# Mutating an antibody Fv against a HigA family antidote protein

Target, a HigA family addiction module antidote protein from Pseudomonadota: MAARKIKLTHPGKILREEFIEPVGLSAYALAKALGVPLPRVNDIVREKRSISPEMAALLSAYFGTSDGYWINLQAHFDLEKAKDKVGKQAARISPHPHGADGTLQPV

Starting antibody Fv: VH: EVQLQQSGAELVRAGSSVKMSCKASGYTFTSYSMNWVKQRPGQGLEWIGYIYPRTDKTKYNEKFKGKTTLTVDKSSSTAYMQLRSLTSEDSAVYFCARRPLPGLHLAMDYWGQGTTLTVSS VL: DISMTQGTSSLSARLGDRVTISCRASQDVFYFLNWYQQKPDGTVSLLIYYTSSLESGVPSRFSGSGSGTDYSLTISTLEQEDIATYFCQQVLYKPRTFGGGTKLEIK

Backbone model:
């Protein structure tokens, strides 16, 4: 039935391992470049803090990623965690009636 | 022109070690990670790990930890992979492949030609 | 480890056919899915990254699509040079894992 789920990838792991570590950038240097407190960057790269929308915009500007890159990674991580937490509750919900095209129908 | 020139085919005895090379040219060596991939018939492709040339930082697939050591020589733009305690399960083609840094989409955009390793018992 | 399953290990088609190769991940890989081509001489090249982005120099007859756990590579009009083995790869989780490959042959 349920296979053992691989631990979800925190966006901070991607930032740490694929963006800052490869080029030798320190969390201190990144925080200075973004104009944010060092602890905020440290906590993200240590996977202790979410990437806020404001931080996502700064990271996208600094690294040249699309506007949605970091915020969408964070949203995906948060959603998958939430699914693990509320899976039984969600499974008991009766769906609202839908038409064949997927539109919500009157009850 | 980007090139990743891998060392020649190796025939080695079980229990020994081998070190193969991947010489890069035509690009800034420290702007790409170097990845290694194993290909055996019937098992397809397996990612071994990567090394960041600027920092010497490595990441390994756990399956290959203890079996492999990845290193680089920045002065010659050459990456190395050492395999130890060889068995017949290590007989394969081994590719080096670069990946752009920073890692936007984590794709290996250029691959070497492969090095064939045959382990005899 | 995330397992990647390609629908068939081999596929026969005629020149000019539309060909679709499937790839399924054991859990959501959130568009972090690449496609590689291995020619009969063993040469490997990147075709598509991030689900649907075409690598520079790759013919427009190649396209990729999908989301979640289900992805596909399509060749709109098969040409002789497209005879190869095609591998998908997920890159959201470590270790980065490949599908078993789909060998494309001419009928």
């Amino acid at each position: 039935m349920a296979a053992r789920k691989i631990k979800l990838t925190h966006p901070g792991k991607i930032l740490r391992e694929e963006f800052i570590e490869p080029v030798g950038l320190s969390a201190y240097a990144l925080a200075k470049a973004l104009g944010v407190p060092l602890p905020r960057v440290n906590d993200i790269v240590r996977e202790k803090r979410s990437i806020s929308p404001e931080m996502a915009a700064l990271l996208s500007a600094y690294f040249g990623t699309s506007d949605g890159y970091w915020i969408n990674l964070q949203a995906h991580f948060d959603l998958e965690k939430a699914k693990d937490k509320v899976g039984k509750q969600a499974a008991r919900i009766s769906p609202h009636p839908h038409g064949a095209d997927g539109t919500l129908q009157p009850v | 022109e980007v090139q990743l020139q891998q060392s020649g085919a190796e025939l080695v005895r079980a229990g020994s070690s081998v070190k193969m090379s991947c010489k890069a040219s035509g690009y800034t060596f420290t702007s790409y990670s170097m990845n290694w991939v194993k290909q055996r018939p019937g098992q397809g492709l397996e990612w071994i790990g990567y090394i960041y040339p600027r920092t010497d930082k490595t990441k390994y697939n756990e399956k290959f930890k203890g079996k492999t050591t990845l290193t680089v020589d920045k002065s010659s733009s050459t990456a190395y992979m050492q395999l130890r305690s060889l068995t017949s399960e290590d007989s394969a083609v081994y590719f080096c492949a670069r990946r752009p840094l920073p890692g936007l989409h984590l794709a290996m955009d250029y691959w070497g030609q492969g090095t064939t390793l045959t382990v005899s018992s | 480890d995330i397992s990647m399953t390609q629908g068939t290990s081999s596929l026969s088609a005629r020149l000019g056919d539309r060909v679709t190769i499937s790839c399924r991940a054991s859990q959501d890989v959130f568009y972090f899915l690449n496609w590689y081509q291995q020619k009969p001489d063993g040469t490997v090249s990147l075709l598509i990254y991030y689900t649907s982005s075409l690598e520079s120099g790759v013919p427009s007859r190649f396209s990729g699509s999908g989301s979640g756990t289900d992805y596909s590579l399509t060749i709109s009009t098969l040409e002789q040079e497209d005879i190869a083995t095609y591998f998908c790869q997920q890159v959201l989780y470590k270790p980065r894992t490949f599908g078993g490959g789909t060998k494309l042959e001419i009928k």

The site combines a helical stretch of the target (Glu17, Glu18, Phe19, Glu21, Pro22, Val23), a second helical patch (Tyr69, Asn72, Leu73, His76) and loop residues including Ile6, Leu8, Thr9 and Thr65. Antibody residues are marked heavy or light and numbered sequentially along each chain; unmarked residues are the target's.

All structures and outcomes here are predicted by a model, and no binding has been measured. Each step is compared with the baseline, the best design so far.

## Step 1: heavy Lys57Val, light Phe32Tyr and Tyr93Phe

Heavy Lys57 grazes Glu21, light Phe32 rests on Leu73, and light Tyr93 lies against Ile6 and Leu8. What follows from mutating heavy lysine 57 to valine, light phenylalanine 32 to tyrosine and light tyrosine 93 to phenylalanine?

Prediction: A large loss. The model cannot place the antibody reliably, and no single mutation can be blamed.

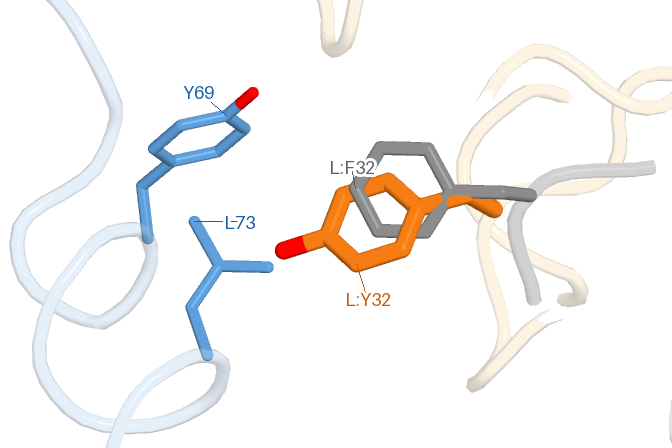
Light Phe32Tyr near Tyr69 and Leu73, with old side chains gray, new ones orange and target residues blue in the close-ups. In every panel, a dashed line is a polar contact in that particular model; the discussion ignores those that don't recur across predictions.

## Step 2: heavy Thr55Ser, light Asp28Asn and Lys94Arg

Heavy Thr55 skims Glu21, Pro22 and Gly24, light Asp28 touches His76 near the like-charged Glu80, and light Lys94 forms salt bridges with Glu17 and Glu18. What if heavy threonine 55 goes to serine, light aspartate 28 to asparagine and light lysine 94 to arginine?

Prediction: The trio comes out behind. Light Asn28 keeps His76, but heavy Ser55 has no lasting contact, and light Gln27 loses its hydrogen bond to Ile6. Light Arg94 keeps both bridges while approaching the positive Lys13, a possible source of repulsion.

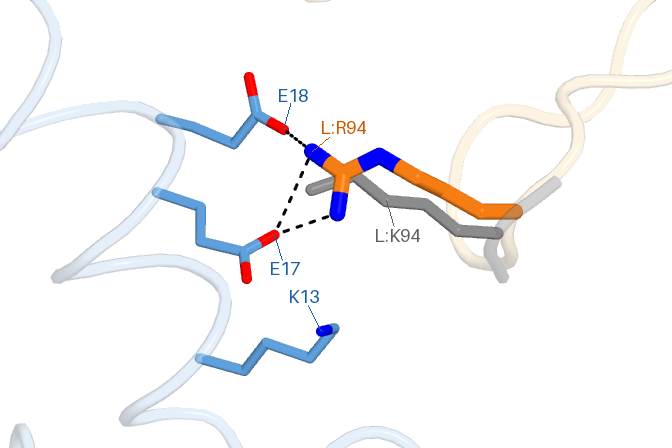
Light Lys94Arg with Lys13, Glu17 and Glu18.

## Step 3: light Lys94Tyr

What does light lysine 94 to tyrosine do alone, replacing a partner of Glu17 and Glu18?

Prediction: It is deleterious, and the pose is uncertain. A neutral ring cannot form the two salt bridges, which probably accounts for the loss.

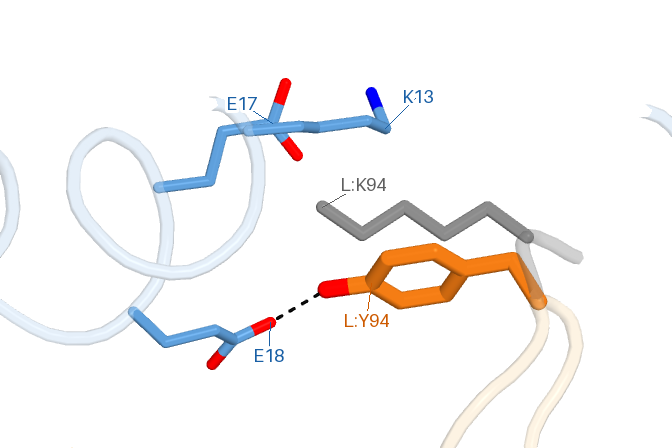
Light Lys94Tyr beside Lys13, Glu17 and Glu18.

## Step 4: heavy Tyr52His, Arg99Gly and Leu101Gly

Heavy Tyr52 hydrogen-bonds to Glu18 and the Glu17 backbone and lies on Glu21 and Pro22. Heavy Arg99 pairs with Glu18, and heavy Leu101 touches Pro22. How do heavy tyrosine 52 to histidine, arginine 99 to glycine and leucine 101 to glycine fare?

Prediction: They impair binding, leaving no dependable pose. Lost contacts and a floppier CDR-H3 could both contribute.

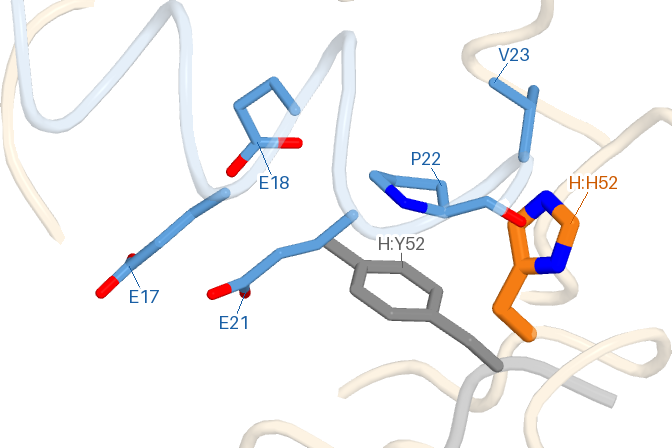
Heavy Tyr52His with Glu17, Glu18, Glu21, Pro22 and Val23.

## Step 5: light Phe32Val

Light Phe32 leans on Leu73. What is the effect of light phenylalanine 32 to valine?

Prediction: The mutation is strongly deleterious, with no trustworthy pose. Valine is also hydrophobic, so the ring's reach and shape probably matter.

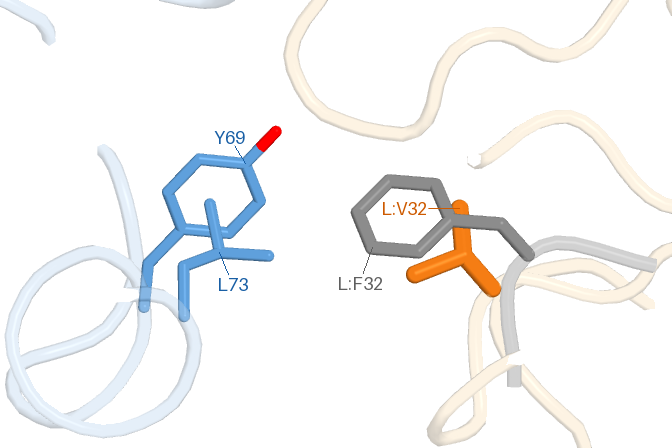
Light Phe32Val near Tyr69 and Leu73.

## Step 6: light Leu92Thr

Light Leu92 sits against Thr9 and hydrogen-bonds to it through its own backbone. What about light leucine 92 to threonine?

Prediction: It falls far behind, and the placement is unreliable. A shorter, polar, beta-branched residue may lose the packing and disturb that backbone.

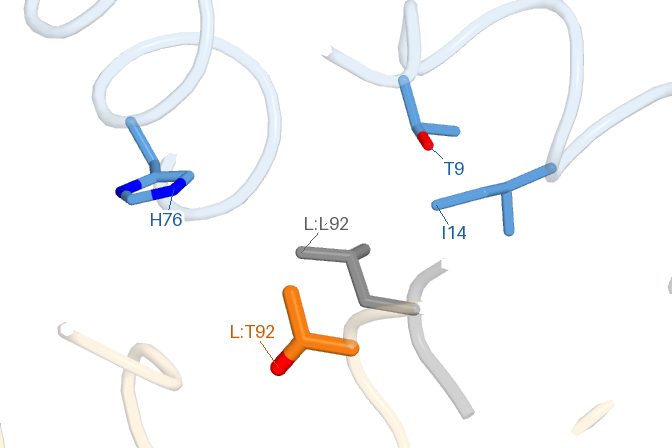
Light Leu92Thr with Thr9, Ile14 and His76.

## Step 7: light Gln27Met

Light Gln27 touches Lys5 and Ile6 and hydrogen-bonds to the Ile6 backbone. How does light glutamine 27 to methionine compare?

Prediction: The mutation is neutral and is not kept. Methionine retains only the packing on Ile6, suggesting that the hydrogen bond is dispensable.

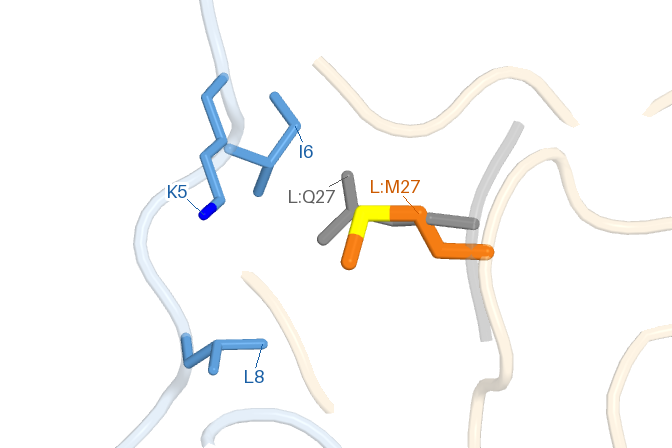
Light Gln27Met beside Lys5, Ile6 and Leu8.

## Step 8: heavy Tyr52Val, light Asp28Asn and Phe32His

Heavy Tyr52 spans Glu17, Glu18, Glu21 and Pro22, light Asp28 meets His76, and light Phe32 meets Leu73. What comes of heavy tyrosine 52 to valine, light aspartate 28 to asparagine and light phenylalanine 32 to histidine?

Prediction: A loss. Heavy Val52 makes no stable contact, light Asn28 only brushes His76, and light His32 only brushes Tyr69. Light Gln27's bond to Ile6 and light Leu92's hold on Thr9 also go, suggesting a general loosening.

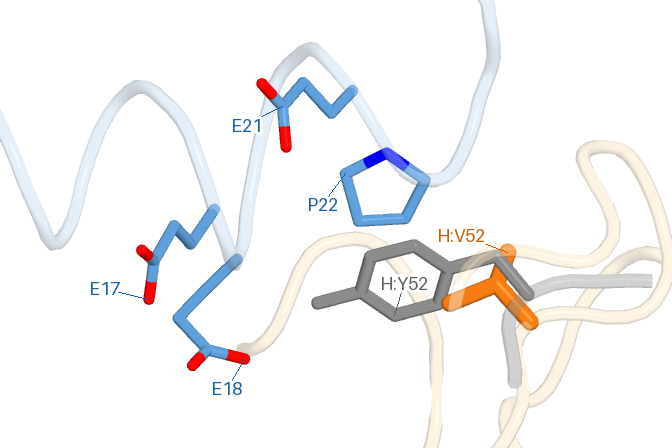
Heavy Tyr52Val with Glu17, Glu18, Glu21 and Pro22.

## Step 9: heavy Leu106Arg

Heavy Leu106, in CDR-H3, lies against Glu18. What happens with heavy leucine 106 to arginine?

Prediction: It is beneficial and becomes the baseline. The arginine has no persistent target contact, so direct contacts do not explain the gain. Nearby, heavy Leu104 trades Phe19 and Thr65 for Ile14 and Glu18, and heavy His105 reaches Tyr69.

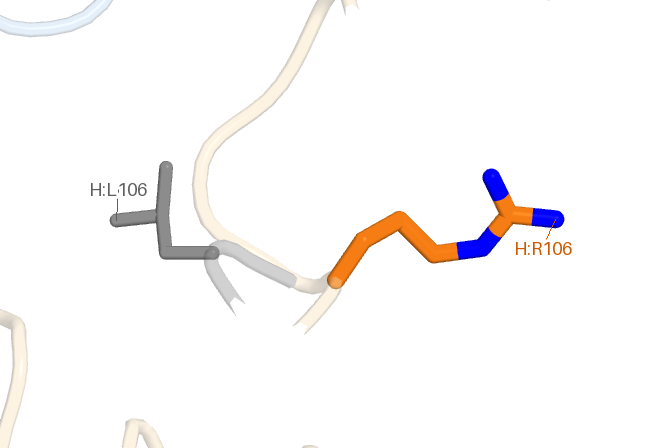
Heavy Leu106Arg, with the old binder laid onto the new pose and no target residue close enough to draw.

## Step 10: heavy Ser33Ala, light Phe30Tyr and Tyr31Ile

Light Phe30 covers Asn72, Leu73 and His76, while heavy Ser33 and light Tyr31 have no regular target contact. How do heavy serine 33 to alanine, light phenylalanine 30 to tyrosine and light tyrosine 31 to isoleucine perform?

Prediction: The set comes out ahead, and all three are carried forward. Light Tyr30 rests on Leu73 and His76; the other two still make no lasting contact. Heavy Leu104 returns to Phe19 and Thr65 and gains a backbone hydrogen bond to Tyr69, while heavy His105 lets go of Tyr69. This reseating may help, but the credit cannot be divided.

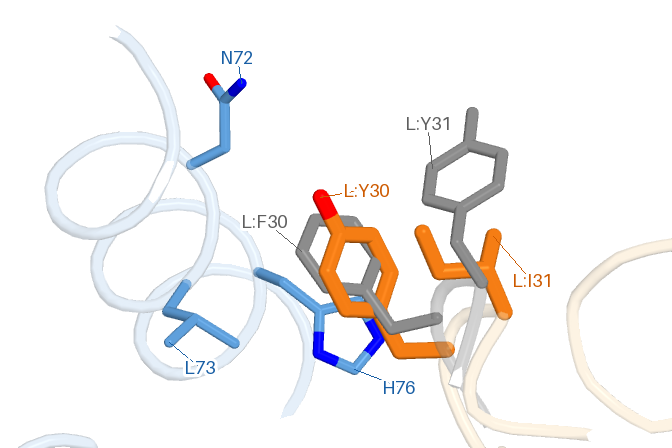
Light Phe30Tyr and Tyr31Ile with Asn72, Leu73 and His76.

## Step 11: light Lys94Tyr

Light Lys94 still bridges Glu17 and Glu18. What does light lysine 94 to tyrosine do on this baseline?

Prediction: It sharply impairs binding. The tyrosine touches and hydrogen-bonds to Glu18, apparently a poor substitute for two charge pairs. Light Leu92 and Tyr93 gain His76, but heavy chain contacts with Phe19 and Glu21 are lost.

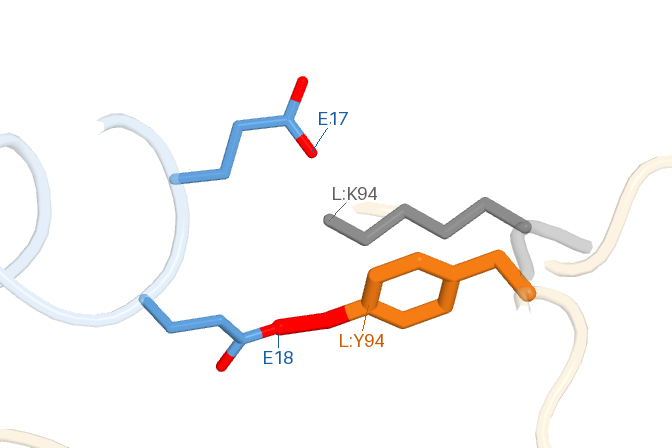
Light Lys94Tyr with Glu17 and Glu18.

## Step 12: light Glu55Gln, Tyr93Glu and Lys94Tyr

Light Glu55 has no regular contact, light Tyr93 covers Ile6 and Leu8, and light Lys94 pairs with Glu17 and Glu18. What if light glutamate 55 to glutamine and tyrosine 93 to glutamate accompany lysine 94 to tyrosine?

Prediction: The combination is neutral, so the baseline stands. Light Gln55 remains out of contact, light Glu93 hydrogen-bonds to Thr9 and touches Lys13, and light Tyr94 lies on both glutamates. CDR-H2 contacts shift toward Pro22 and Val23. This rearrangement may offset the missing salt bridges.

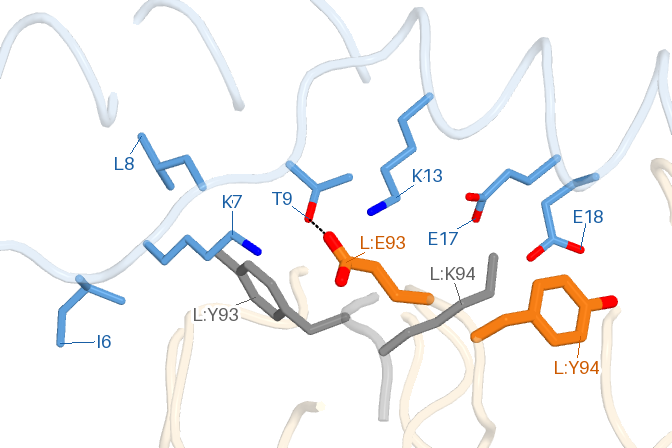
Light Tyr93Glu and Lys94Tyr with Ile6, Lys7, Leu8, Thr9, Lys13, Glu17 and Glu18.

## Step 13: heavy Leu104Ile

Heavy Leu104 nestles against Phe19, Thr65 and Tyr69, its backbone hydrogen-bonded to Tyr69. What results from heavy leucine 104 to isoleucine?

Prediction: It improves binding and joins the baseline. The contacts are unchanged and offer no explanation, though the different branching might fit this largely hydrophobic patch more snugly.

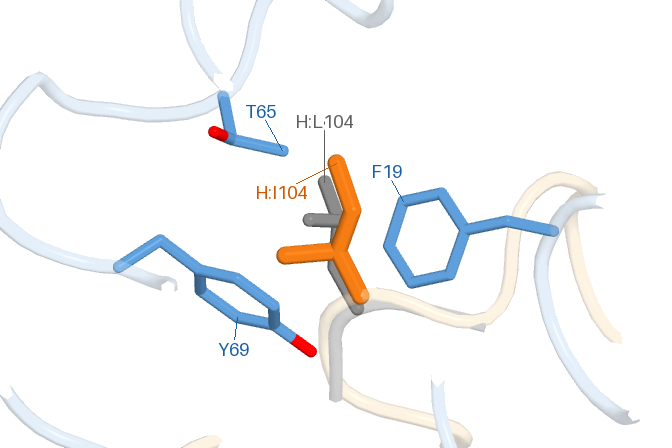
Heavy Leu104Ile with Phe19, Thr65 and Tyr69.

## Step 14: heavy Lys59Glu

Heavy Lys59 lies along Glu17 and forms a salt bridge with it. Where does heavy lysine 59 to glutamate lead?

Prediction: To a large loss. The glutamate sits near Glu17, probably turning attraction into repulsion. Heavy Thr55 loses its hold on Glu21 and Val23, and heavy Arg106 loses a hydrogen bond to Tyr69 that the baseline has acquired.

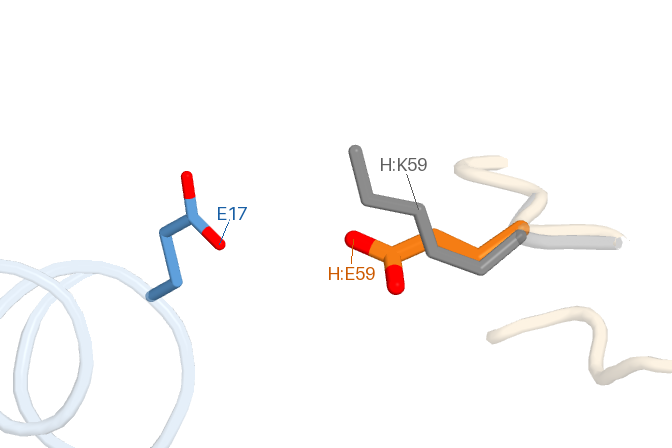
Heavy Lys59Glu near Glu17, with the old binder laid onto the new pose.

## Step 15: heavy Pro102Phe

Heavy Pro102 rests on Phe19. How does heavy proline 102 to phenylalanine turn out?

Prediction: It lands far behind, and the model settles on no clear pose. The bulky ring may crowd the site, or CDR-H3 may need proline's rigidity.

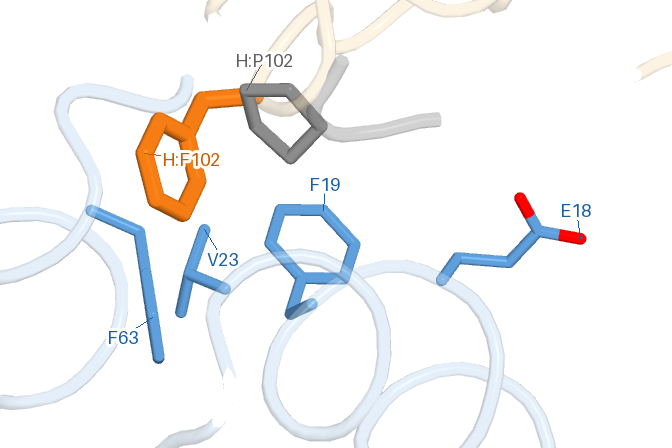
Heavy Pro102Phe with Glu18, Phe19, Val23 and Phe63.

## Step 16: heavy Gly103Ala, Ile104Tyr and Arg106Gly

Heavy Gly103 bonds backbone to backbone with Glu18, and heavy Ile104 contacts Phe19, Thr65 and Tyr69. Heavy Arg106 now touches Glu18 and hydrogen-bonds to Tyr69. What do heavy glycine 103 to alanine, isoleucine 104 to tyrosine and arginine 106 to glycine do together?

Prediction: They are strongly deleterious. Heavy Ala103 merely grazes Glu18, heavy Tyr104 keeps only Tyr69, and heavy Gly106 has no stable contact. A new hydrogen bond from heavy Tyr50 to Glu18 apparently cannot repay the loop's losses.

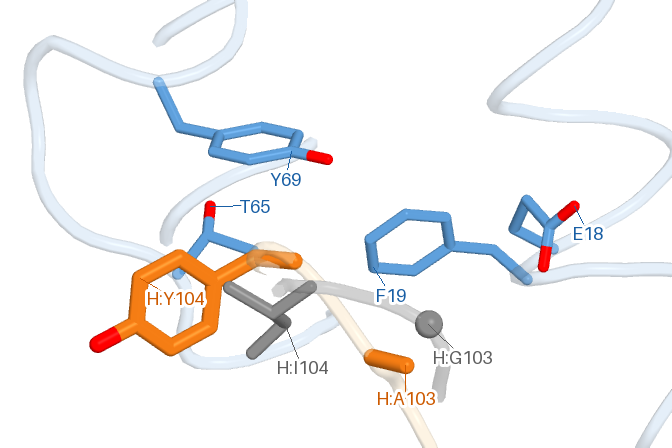
Heavy Ile104Tyr and Gly103Ala with Glu18, Phe19, Thr65 and Tyr69.

## Step 17: heavy Lys57Asn

Heavy Lys57 now lies against Glu21. What is the effect of heavy lysine 57 to asparagine?

Prediction: It impairs binding. Asparagine scarcely reaches Glu21, and light Leu92 loses its hydrogen bond to Thr9. A long, positive side chain probably suits this acidic neighbour better.

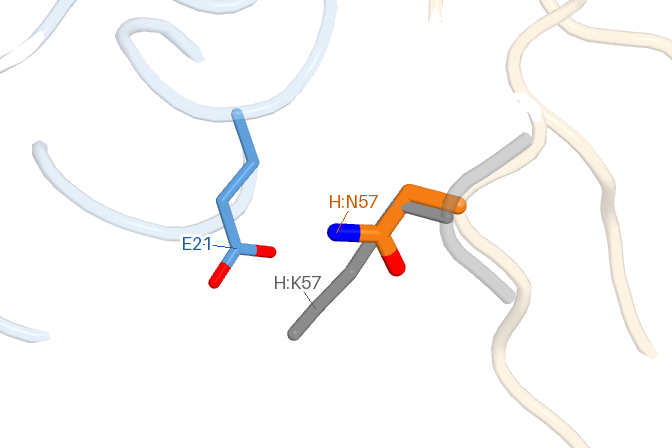
Heavy Lys57Asn beside Glu21.

## What this target wants from a binder

The best design carries heavy Ala33, Ile104 and Arg106 with light Tyr30 and Ile31. It comes out far ahead of the start in the prediction, with a confidently modelled interface.

Final design: VH: EVQLQQSGAELVRAGSSVKMSCKASGYTFTSYAMNWVKQRPGQGLEWIGYIYPRTDKTKYNEKFKGKTTLTVDKSSSTAYMQLRSLTSEDSAVYFCARRPLPGIHRAMDYWGQGTTLTVSS VL: DISMTQGTSSLSARLGDRVTISCRASQDVYIFLNWYQQKPDGTVSLLIYYTSSLESGVPSRFSGSGSGTDYSLTISTLEQEDIATYFCQQVLYKPRTFGGGTKLEIK

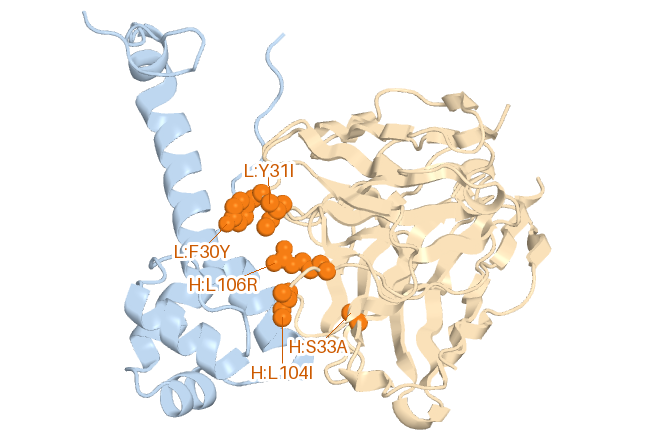
The final complex, target pale blue and binder pale orange, with side chains that differ from the start as orange spheres.

The predictions favor positive charge around the acidic helix: heavy Lys59 at Glu17, light Lys94 at Glu17 and Glu18, heavy Arg99 and light Arg96 at Glu18, and heavy Lys57 by Glu21. Heavy Tyr52 adds hydrogen bonds and a ring over Pro22, though it is only mutated in combination.

In CDR-H3, they favor heavy Pro102 on Phe19, Gly103 against the Glu18 backbone, Ile104 between Phe19, Thr65 and Tyr69, and Arg106 near Glu18 and Tyr69. The Leu73 patch is served by the rings of light Tyr30 and Phe32, and Thr9 by light Leu92. Light position 27 tolerates methionine.

The predictions weigh against negative charge facing Glu17, a bulky ring at heavy 102, and shorter side chains at heavy 57, light 32 or light 92. Tyrosine at light 94 is costly alone and only breaks even alongside other mutations.